# Reshaping a nanobody against YojE

A phenylalanine stands out from a helix of YojE, a Bacillaceae protein, in a hydrophobic patch bordered by charged side chains. Each variant below alters the baseline, the best nanobody design so far against this site. All structures and binding effects are computed predictions, and nothing has been measured.

Target sequence: MDGKDLLHAYRQLWVNRSLTVEKNEIETLFIAIEKDLKDEMTHPRLRKSFNEKFHLAIKRIVSSLLSDNQKVKLIDCHIVVLEKLKKNNEGER

Starting nanobody: QLQLVESGGGLVQAGGSMRLSCAASRNVRRFFVGWHRQAPGKQRELVAKIIISITEYADSVKGRFTISRDNTKNTVYLQMNSLKVEDTAVYYCAAYDYAIDKEYWGQGTQVTVSS

Predicted structure:
């Protein structure tokens, strides 16, 4: 699957969210997932945990009209990002 | 630690085909795995990369080269078709662990395309 096609599929999960354009579609996708799991669009005092945001993201993907193939690939990308965020947090502890 | 071993290089006639293999010492499903090449006197360039099953290609090889993965063998392949003399280079396998921002490189394999 081309990175452009998967980024387009990810954008369909959102009604009114614009994405910051990066150098290429795969980087744009991974940065967007990272910002979502960090809850960067929420006031810092009210932010949800990485695991809560991951749970919500998976529910959004599974409930969507995307193809099963698109759903599996997006879930896999979210796992990669979550693993990064947990490893970075361990370094801060 | 991750070790990468390239194989499959050699001499091939223009218009021919060749498959390179990159054997990883452990699972790299969630790594960015790429093939890079460096021709004499030129800068190393990315040829193709794969993460999970998402692929990207350099414009110079689109339609001719295919990157793929066999998860059961921890191996990434580069199928090269319609080879040209300008494809002559040392081909390197590289893996990037996105979670810890760490890069690993193989030793390279020579590909020579003769006219």
């Amino acid at each position: 699957m081309d990175g452009k096609d998967l980024l387009h599929a990810y954008r369909q999960l959102w009604v009114n969210r614009s994405l910051t354009v990066e150098k290429n579609e795969i980087e744009t996708l991974f940065i967007a997932i990272e910002k979502d799991l960090k809850d960067e669009m929420t006031h810092p005092r009210l932010r949800k945990s990485f695991n809560e945001k991951f749970h919500l993201a998976i529910k959004r993907i599974v409930s969507s009209l995307l193809s099963d193939n698109q759903k599996v690939k997006l879930i896999d990308c979210h796992i990669v990002v979550l693993e990064k965020l947990k490893k970075n947090n361990e370094g801060e502890r | 630690q991750l070790q990468l071993v390239e194989s499959g290089g050699g001499l091939v006639q223009a218009g021919g085909s060749m498959r390179l293999s990159c054997a990883a010492s452990r699972n790299v499903r969630r790594f960015f795995v790429g093939w890079h090449r460096q021709a004499p006197g030129k800068q190393r360039e990315l040829v193709a990369k794969i993460i999970i099953s998402i692929t990207e290609y350099a414009d110079s090889v689109k339609g001719r080269f295919t990157i793929s993965r066999d998860n059961t063998k921890n191996t990434v392949y580069l199928q090269m078709n319609s080879l040209k003399v300008e494809d002559t280079a040392v081909y390197y396998c590289a893996a990037y662990d996105y979670a810890i921002d760490k890069e690993y490189w193989g030793q390279g394999t020579q590909v020579t395309v003769s006219s």

Numbering runs sequentially along each chain, without an antibody scheme. At the start, the binder's CDR1 loop sets F32 against target I26 and F30, and pairs R30 with target D76 and E83. CDR2 lies along the target's N-terminus and the patch, while CDR3 reaches toward target K84.

## 1. I54W

What happens when tryptophan replaces I54 in CDR2?

Prediction: The modelled interaction gets weaker, and the starting design remains the baseline. Isoleucine rests against target L6 and I26, whereas the tryptophan variant cannot be placed reliably. The large ring may simply lack room.

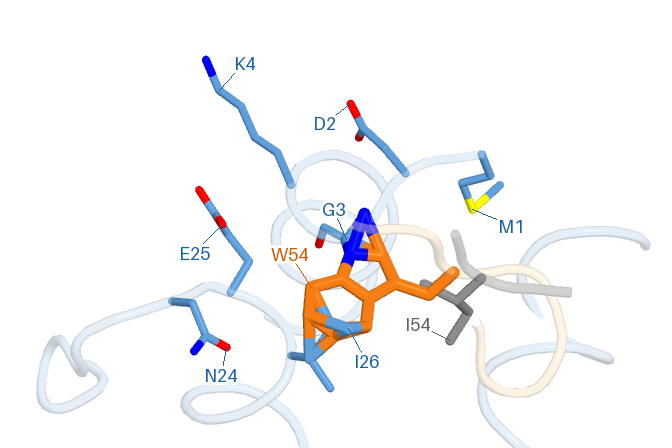
I54W, with the old side chain gray, the new one orange and target residues, including M1, G3 and I26, blue. Only one of the repeated predictions is pictured each time, with dashes for its possible hydrogen bonds; only those that persist from model to model count as bonds in the text.

## 2. I52L and S53D

How do two neighbouring CDR2 substitutions, I52L and S53D, fare together?

Prediction: Predicted affinity increases, and both enter the baseline. L52 covers target D76, C77 and V80 as isoleucine does. D53 keeps the backbone hydrogen bond to target M1 and replaces serine's hydrogen bond to target K73 with a salt bridge. Charge pairing may help, though this variant cannot separate the two substitutions.

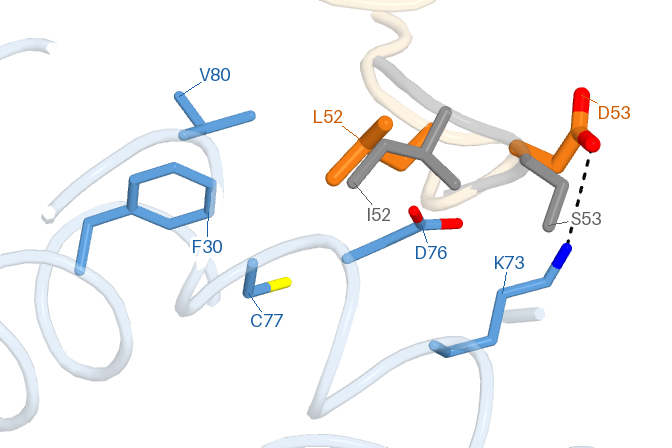
I52L and S53D beside target K73, D76, C77 and V80.

## 3. K102R

Does K102R in CDR3 make a difference?

Prediction: Predicted affinity is essentially unchanged, so K102 stays. Neither side chain has a lasting contact with the target. Elsewhere, binder I51 meets target I26 and binder A99 meets target K84, without evident benefit.

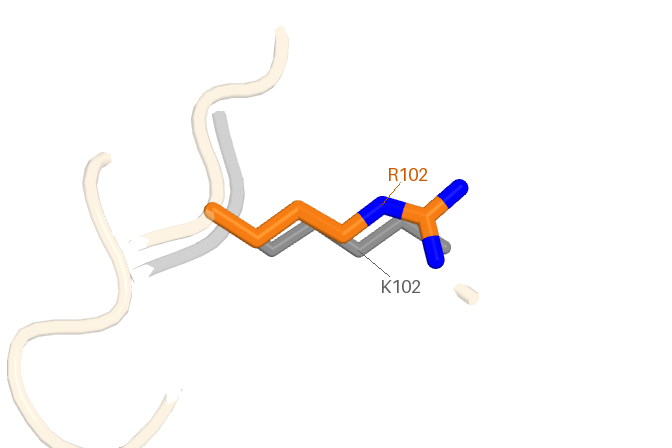
K102R, with no target residue near enough to draw.

## 4. E56W

What does E56W do in CDR2?

Prediction: The modelled interface improves, and W56 joins the baseline. Glutamate hydrogen-bonds to the backbone of target E25 and I26 but brings its negative charge close to E25. Tryptophan lies against target N24 and I26 and hydrogen-bonds to E25, probably relieving repulsion while offering a broad surface.

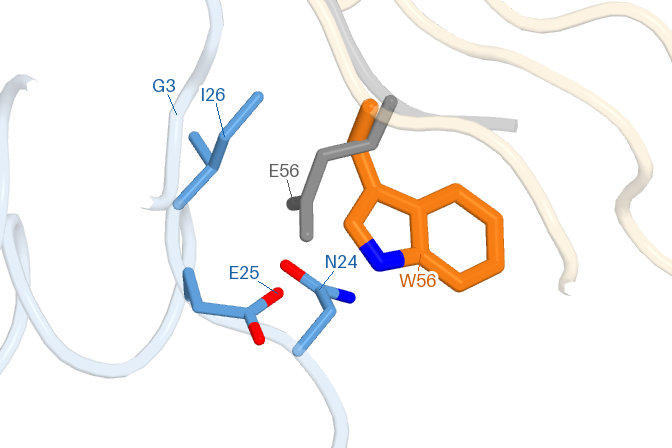
E56W beside target N24, E25 and I26.

## 5. D53S and W56D

What follows from combining D53S and W56D in CDR2?

Prediction: This variant is expected to be a weaker binder and is set aside. S53 hydrogen-bonds to target K73 but loses the backbone bond to target M1. D56 still touches target I26, yet gives up N24 and puts an acid beside E25 again. Either substitution could contribute.

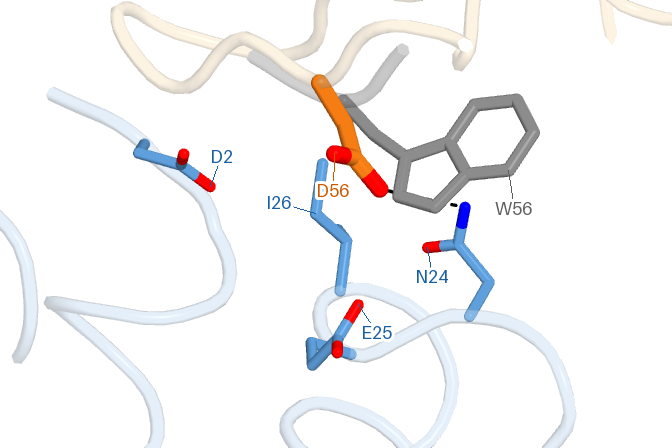
W56D beside target D2, N24, E25 and I26.

## 6. R29S and Y98L

How does the binder respond to R29S in CDR1 with Y98L in CDR3?

Prediction: The modelled interaction holds about level, and neither is adopted. Serine drops arginine's salt bridge to target D76. Leucine retains target K84 but loses tyrosine's contacts with target F30, V80 and V81 and its hydrogen bond to E34. The contacts do not explain why these losses cost so little.

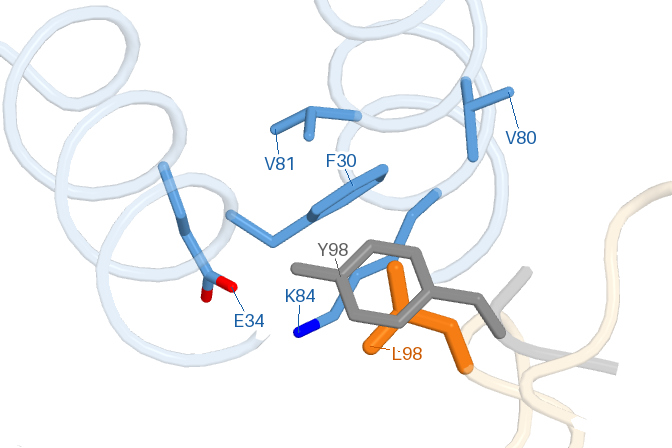
Y98L beside target F30, E34, V80, V81 and K84.

## 7. I54F and A99H

What is the effect of I54F in CDR2 with A99H in CDR3?

Prediction: Predicted affinity decreases sharply, and the baseline stands. Beforehand, I54 nestles against target L6 and I26, and A99 grazes target K84, K87 and N88. Afterwards, no dependable binding arrangement emerges. Crowding at position 54 would agree with variant 1, although histidine may share the blame.

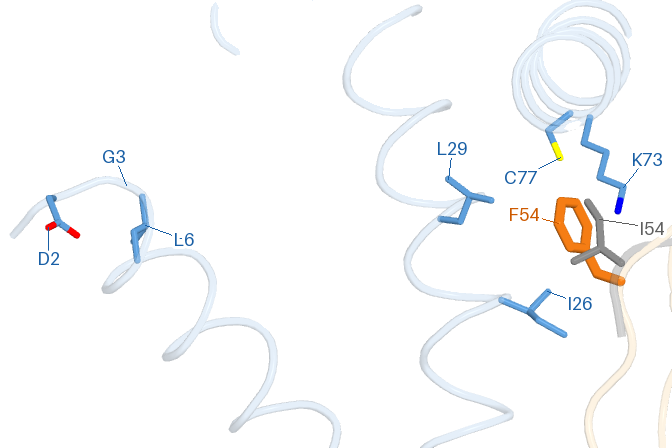
I54F among target L6, I26, L29, K73 and C77.

## 8. R29Y and K49H

Where do R29Y in CDR1 and K49H in CDR2 lead?

Prediction: The modelled interaction gets stronger, and both are carried forward. Y29 exchanges a salt bridge with target D76 for hydrogen bonds to target K73 and D76. H49 only brushes target N24, I26 and E27, where lysine makes a hydrogen bond, a packing contact and a salt bridge, respectively. Binder R30 also loses its bridge to target E83. Tyrosine's bonds may outweigh these losses, but its role is not isolated here.

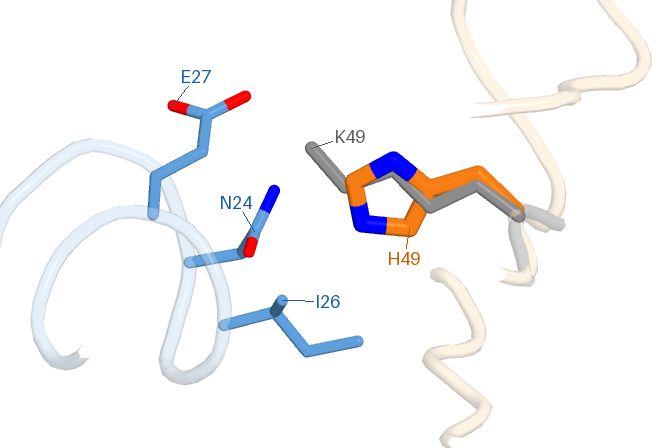
K49H beside target N24, I26 and E27.

## 9. A99L

What changes with A99L in CDR3?

Prediction: A stronger binder is expected, so L99 enters the baseline. Alanine contacts target K84, while leucine also reaches target E83, plausibly lying along the nonpolar stems of these charged residues. Binder D101 gains a salt bridge to target K84 as well.

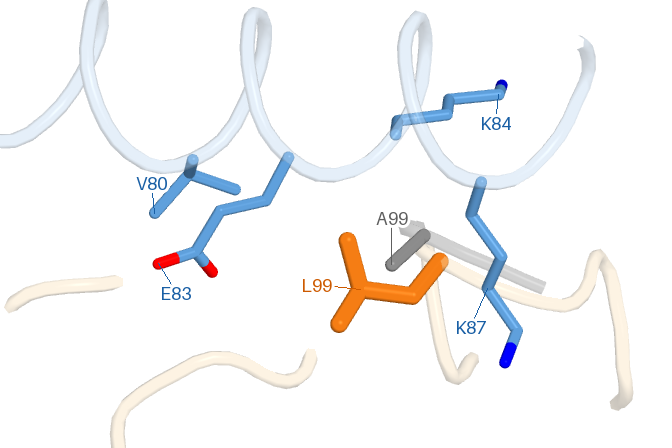
A99L beside target V80, E83, K84 and K87.

## 10. L52H and T55M

How does CDR2 take L52H together with T55M?

Prediction: The modelled interface deteriorates greatly, and both are dropped. H52 hydrogen-bonds to target D76 but loses leucine's contacts with target C77 and V80 and its backbone bond to K73. M55 preserves the backbone bonds to target M1 and G3 and adds packing against M1.

Binder D53 gains a salt bridge to target K73, but binder Y29 loses its bond there, and binder R30 lets go of target D76 and V80. A polar ring on the hydrophobic patch is a plausible cause, though neither substitution is tested alone.

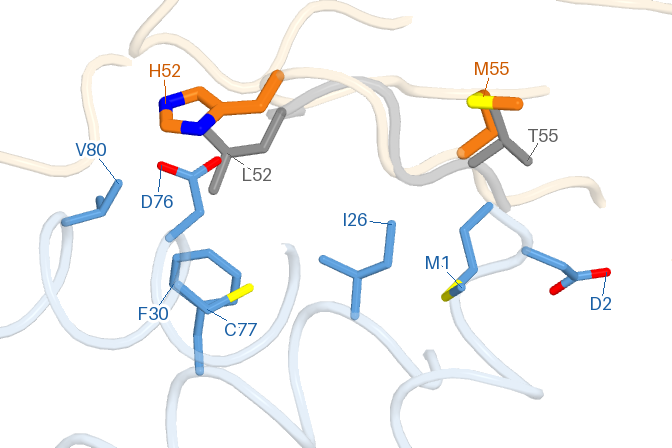
L52H and T55M with target M1, D76, C77 and V80.

## 11. R30N and W56D

What comes of R30N in CDR1 alongside W56D in CDR2?

Prediction: The modelled interaction gets weaker, leaving the baseline as it is. Asparagine forfeits the salt bridges to target D76 and E83 and scarcely reaches V80. D56 bonds to the backbone of target E25 and I26, but loses N24 and sits near the acidic D2 and E25. Both substitutions appear to worsen the charge match.

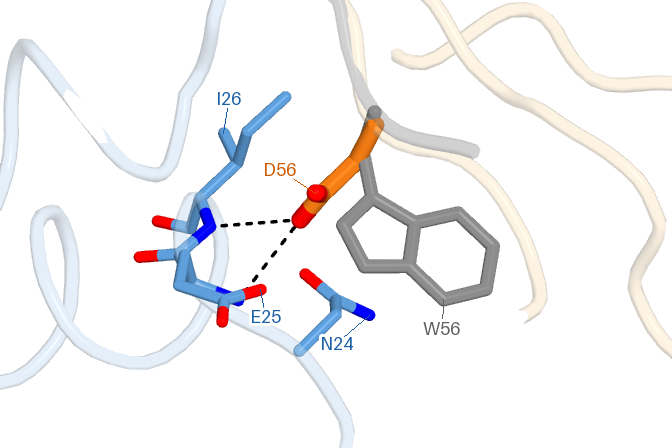
W56D beside target N24, E25 and I26.

## 12. D101W

What if tryptophan replaces D101 in CDR3?

Prediction: Predicted affinity decreases, and D101 is retained. The ring leans on target K84 but cannot reproduce aspartate's salt bridge, suggesting that charge matters more than bulk here.

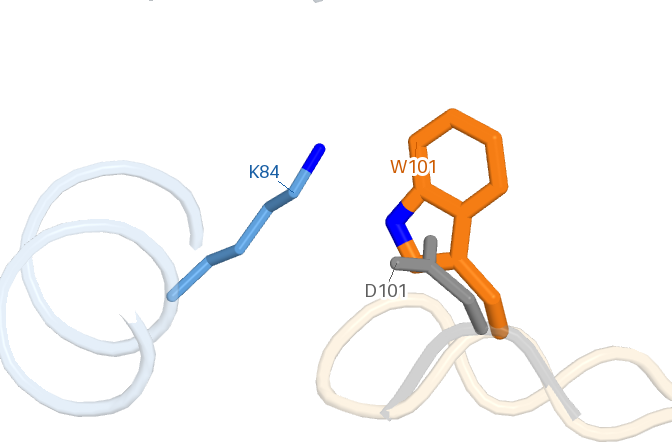
D101W beside target K84.

## 13. H49K

Does restoring the CDR2 lysine through H49K matter?

Prediction: Expected binding stays much the same, so H49 remains. In place of histidine's glancing contacts, lysine hydrogen-bonds to target N24, rests on I26 and pairs with E27, while binder W56 loses its hydrogen bond to target E25. The tie points to R29Y as the likelier source of the gain in variant 8.

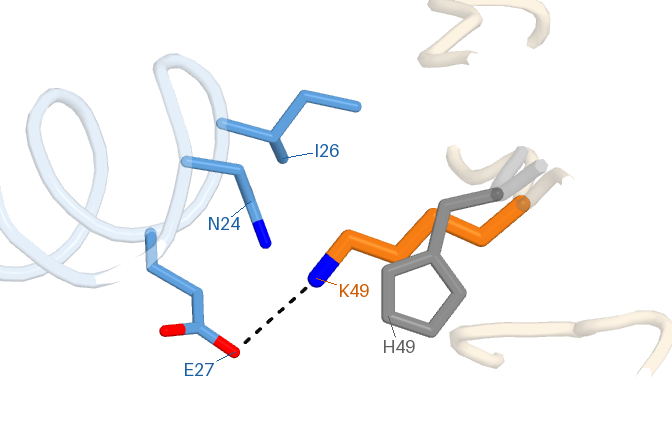
H49K beside target N24, I26 and E27.

## 14. F32Y and I54V

How do F32Y in CDR1 and I54V in CDR2 perform?

Prediction: The modelled interface deteriorates, and neither is kept. Y32 holds on to target I26 but loses target F30. V54 touches target L6 and I26 as isoleucine does. The added hydroxyl may suit the patch poorly, or the shorter valine may fill its space less well.

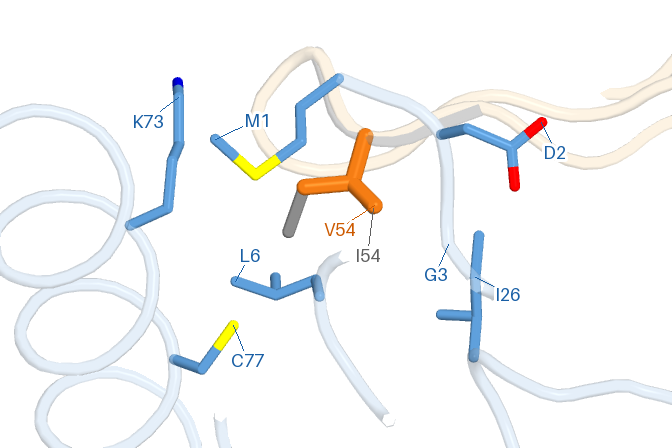
I54V among target L6, I26, K73 and C77.

## 15. R30F

What does R30F bring to CDR1?

Prediction: A weaker binder is expected, and R30 stays. Phenylalanine maintains contact with target V80 but cannot form arginine's salt bridges to target D76 and E83. Binder Y29 also loses its hydrogen bonds to target K73 and D76. Together with variant 11, this suggests a need for positive charge here.

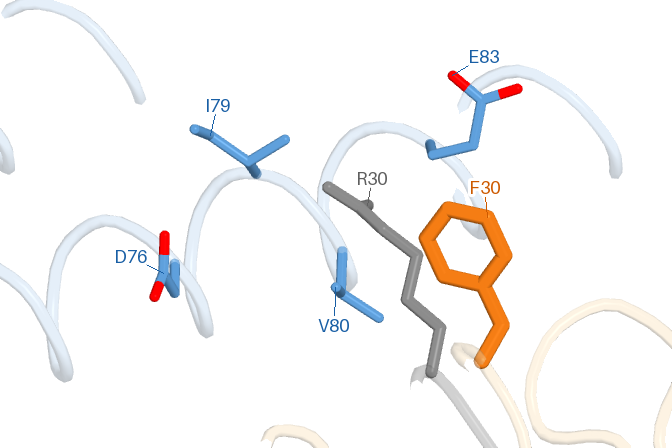
R30F beside target D76, I79, V80 and E83.

## 16. D53S

What does D53S in CDR2 do by itself?

Prediction: Predicted affinity decreases, so the baseline keeps D53. Serine preserves the backbone bond to target M1 and touches target K73, but binder Y29 and L52 lose their hydrogen bonds to that lysine. Aspartate shows no steady salt bridge in this baseline, yet its charge may help position target K73.

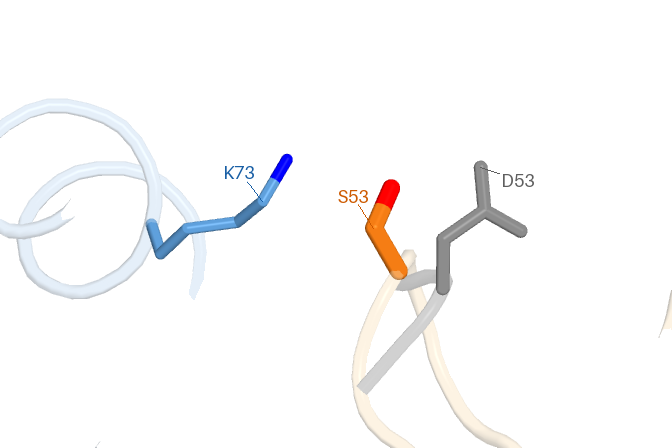
D53S beside target K73.

## What does YojE want from a binder?

The best design is variant 9, carrying R29Y, K49H, I52L, S53D, E56W and A99L. It is expected to be a much stronger binder than the start, although confidence in its modelled interface is moderate.

Final sequence: QLQLVESGGGLVQAGGSMRLSCAASRNVYRFFVGWHRQAPGKQRELVAHIILDITWYADSVKGRFTISRDNTKNTVYLQMNSLKVEDTAVYYCAAYDYLIDKEYWGQGTQVTVSS

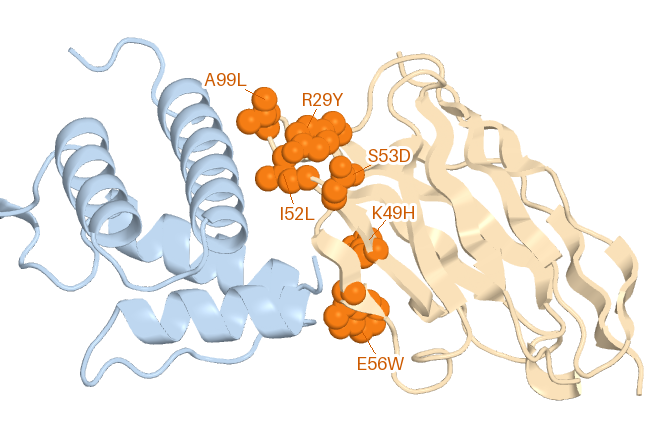
The final complex, with the target pale blue, the binder pale orange and side chains that differ from the start as orange spheres.

The predictions favor a nonpolar centre: binder F32 and I51 on target F30, binder L52 on target C77 and V80, and binder I54 against target L6 and I26. Beside it, the backbone of binder positions 53 and 55 pairs with the target's N-terminus.

Around the rim, they favor complementary charges, with binder R30 facing target D76 and E83, binder D53 near target K73, and binder D101 at target K84. The binder also appears to benefit from tryptophan at 56, leucine at 99 and probably a hydrogen-bonding tyrosine at 29. Its positions 49 and 102 tolerate the alternatives tried.

The predictions argue against aromatic bulk at binder position 54, an acid at 56, and removing the charge at 30, 53 or 101. More polar side chains at 32 and 52 also look unfavorable, though that evidence comes only from paired substitutions.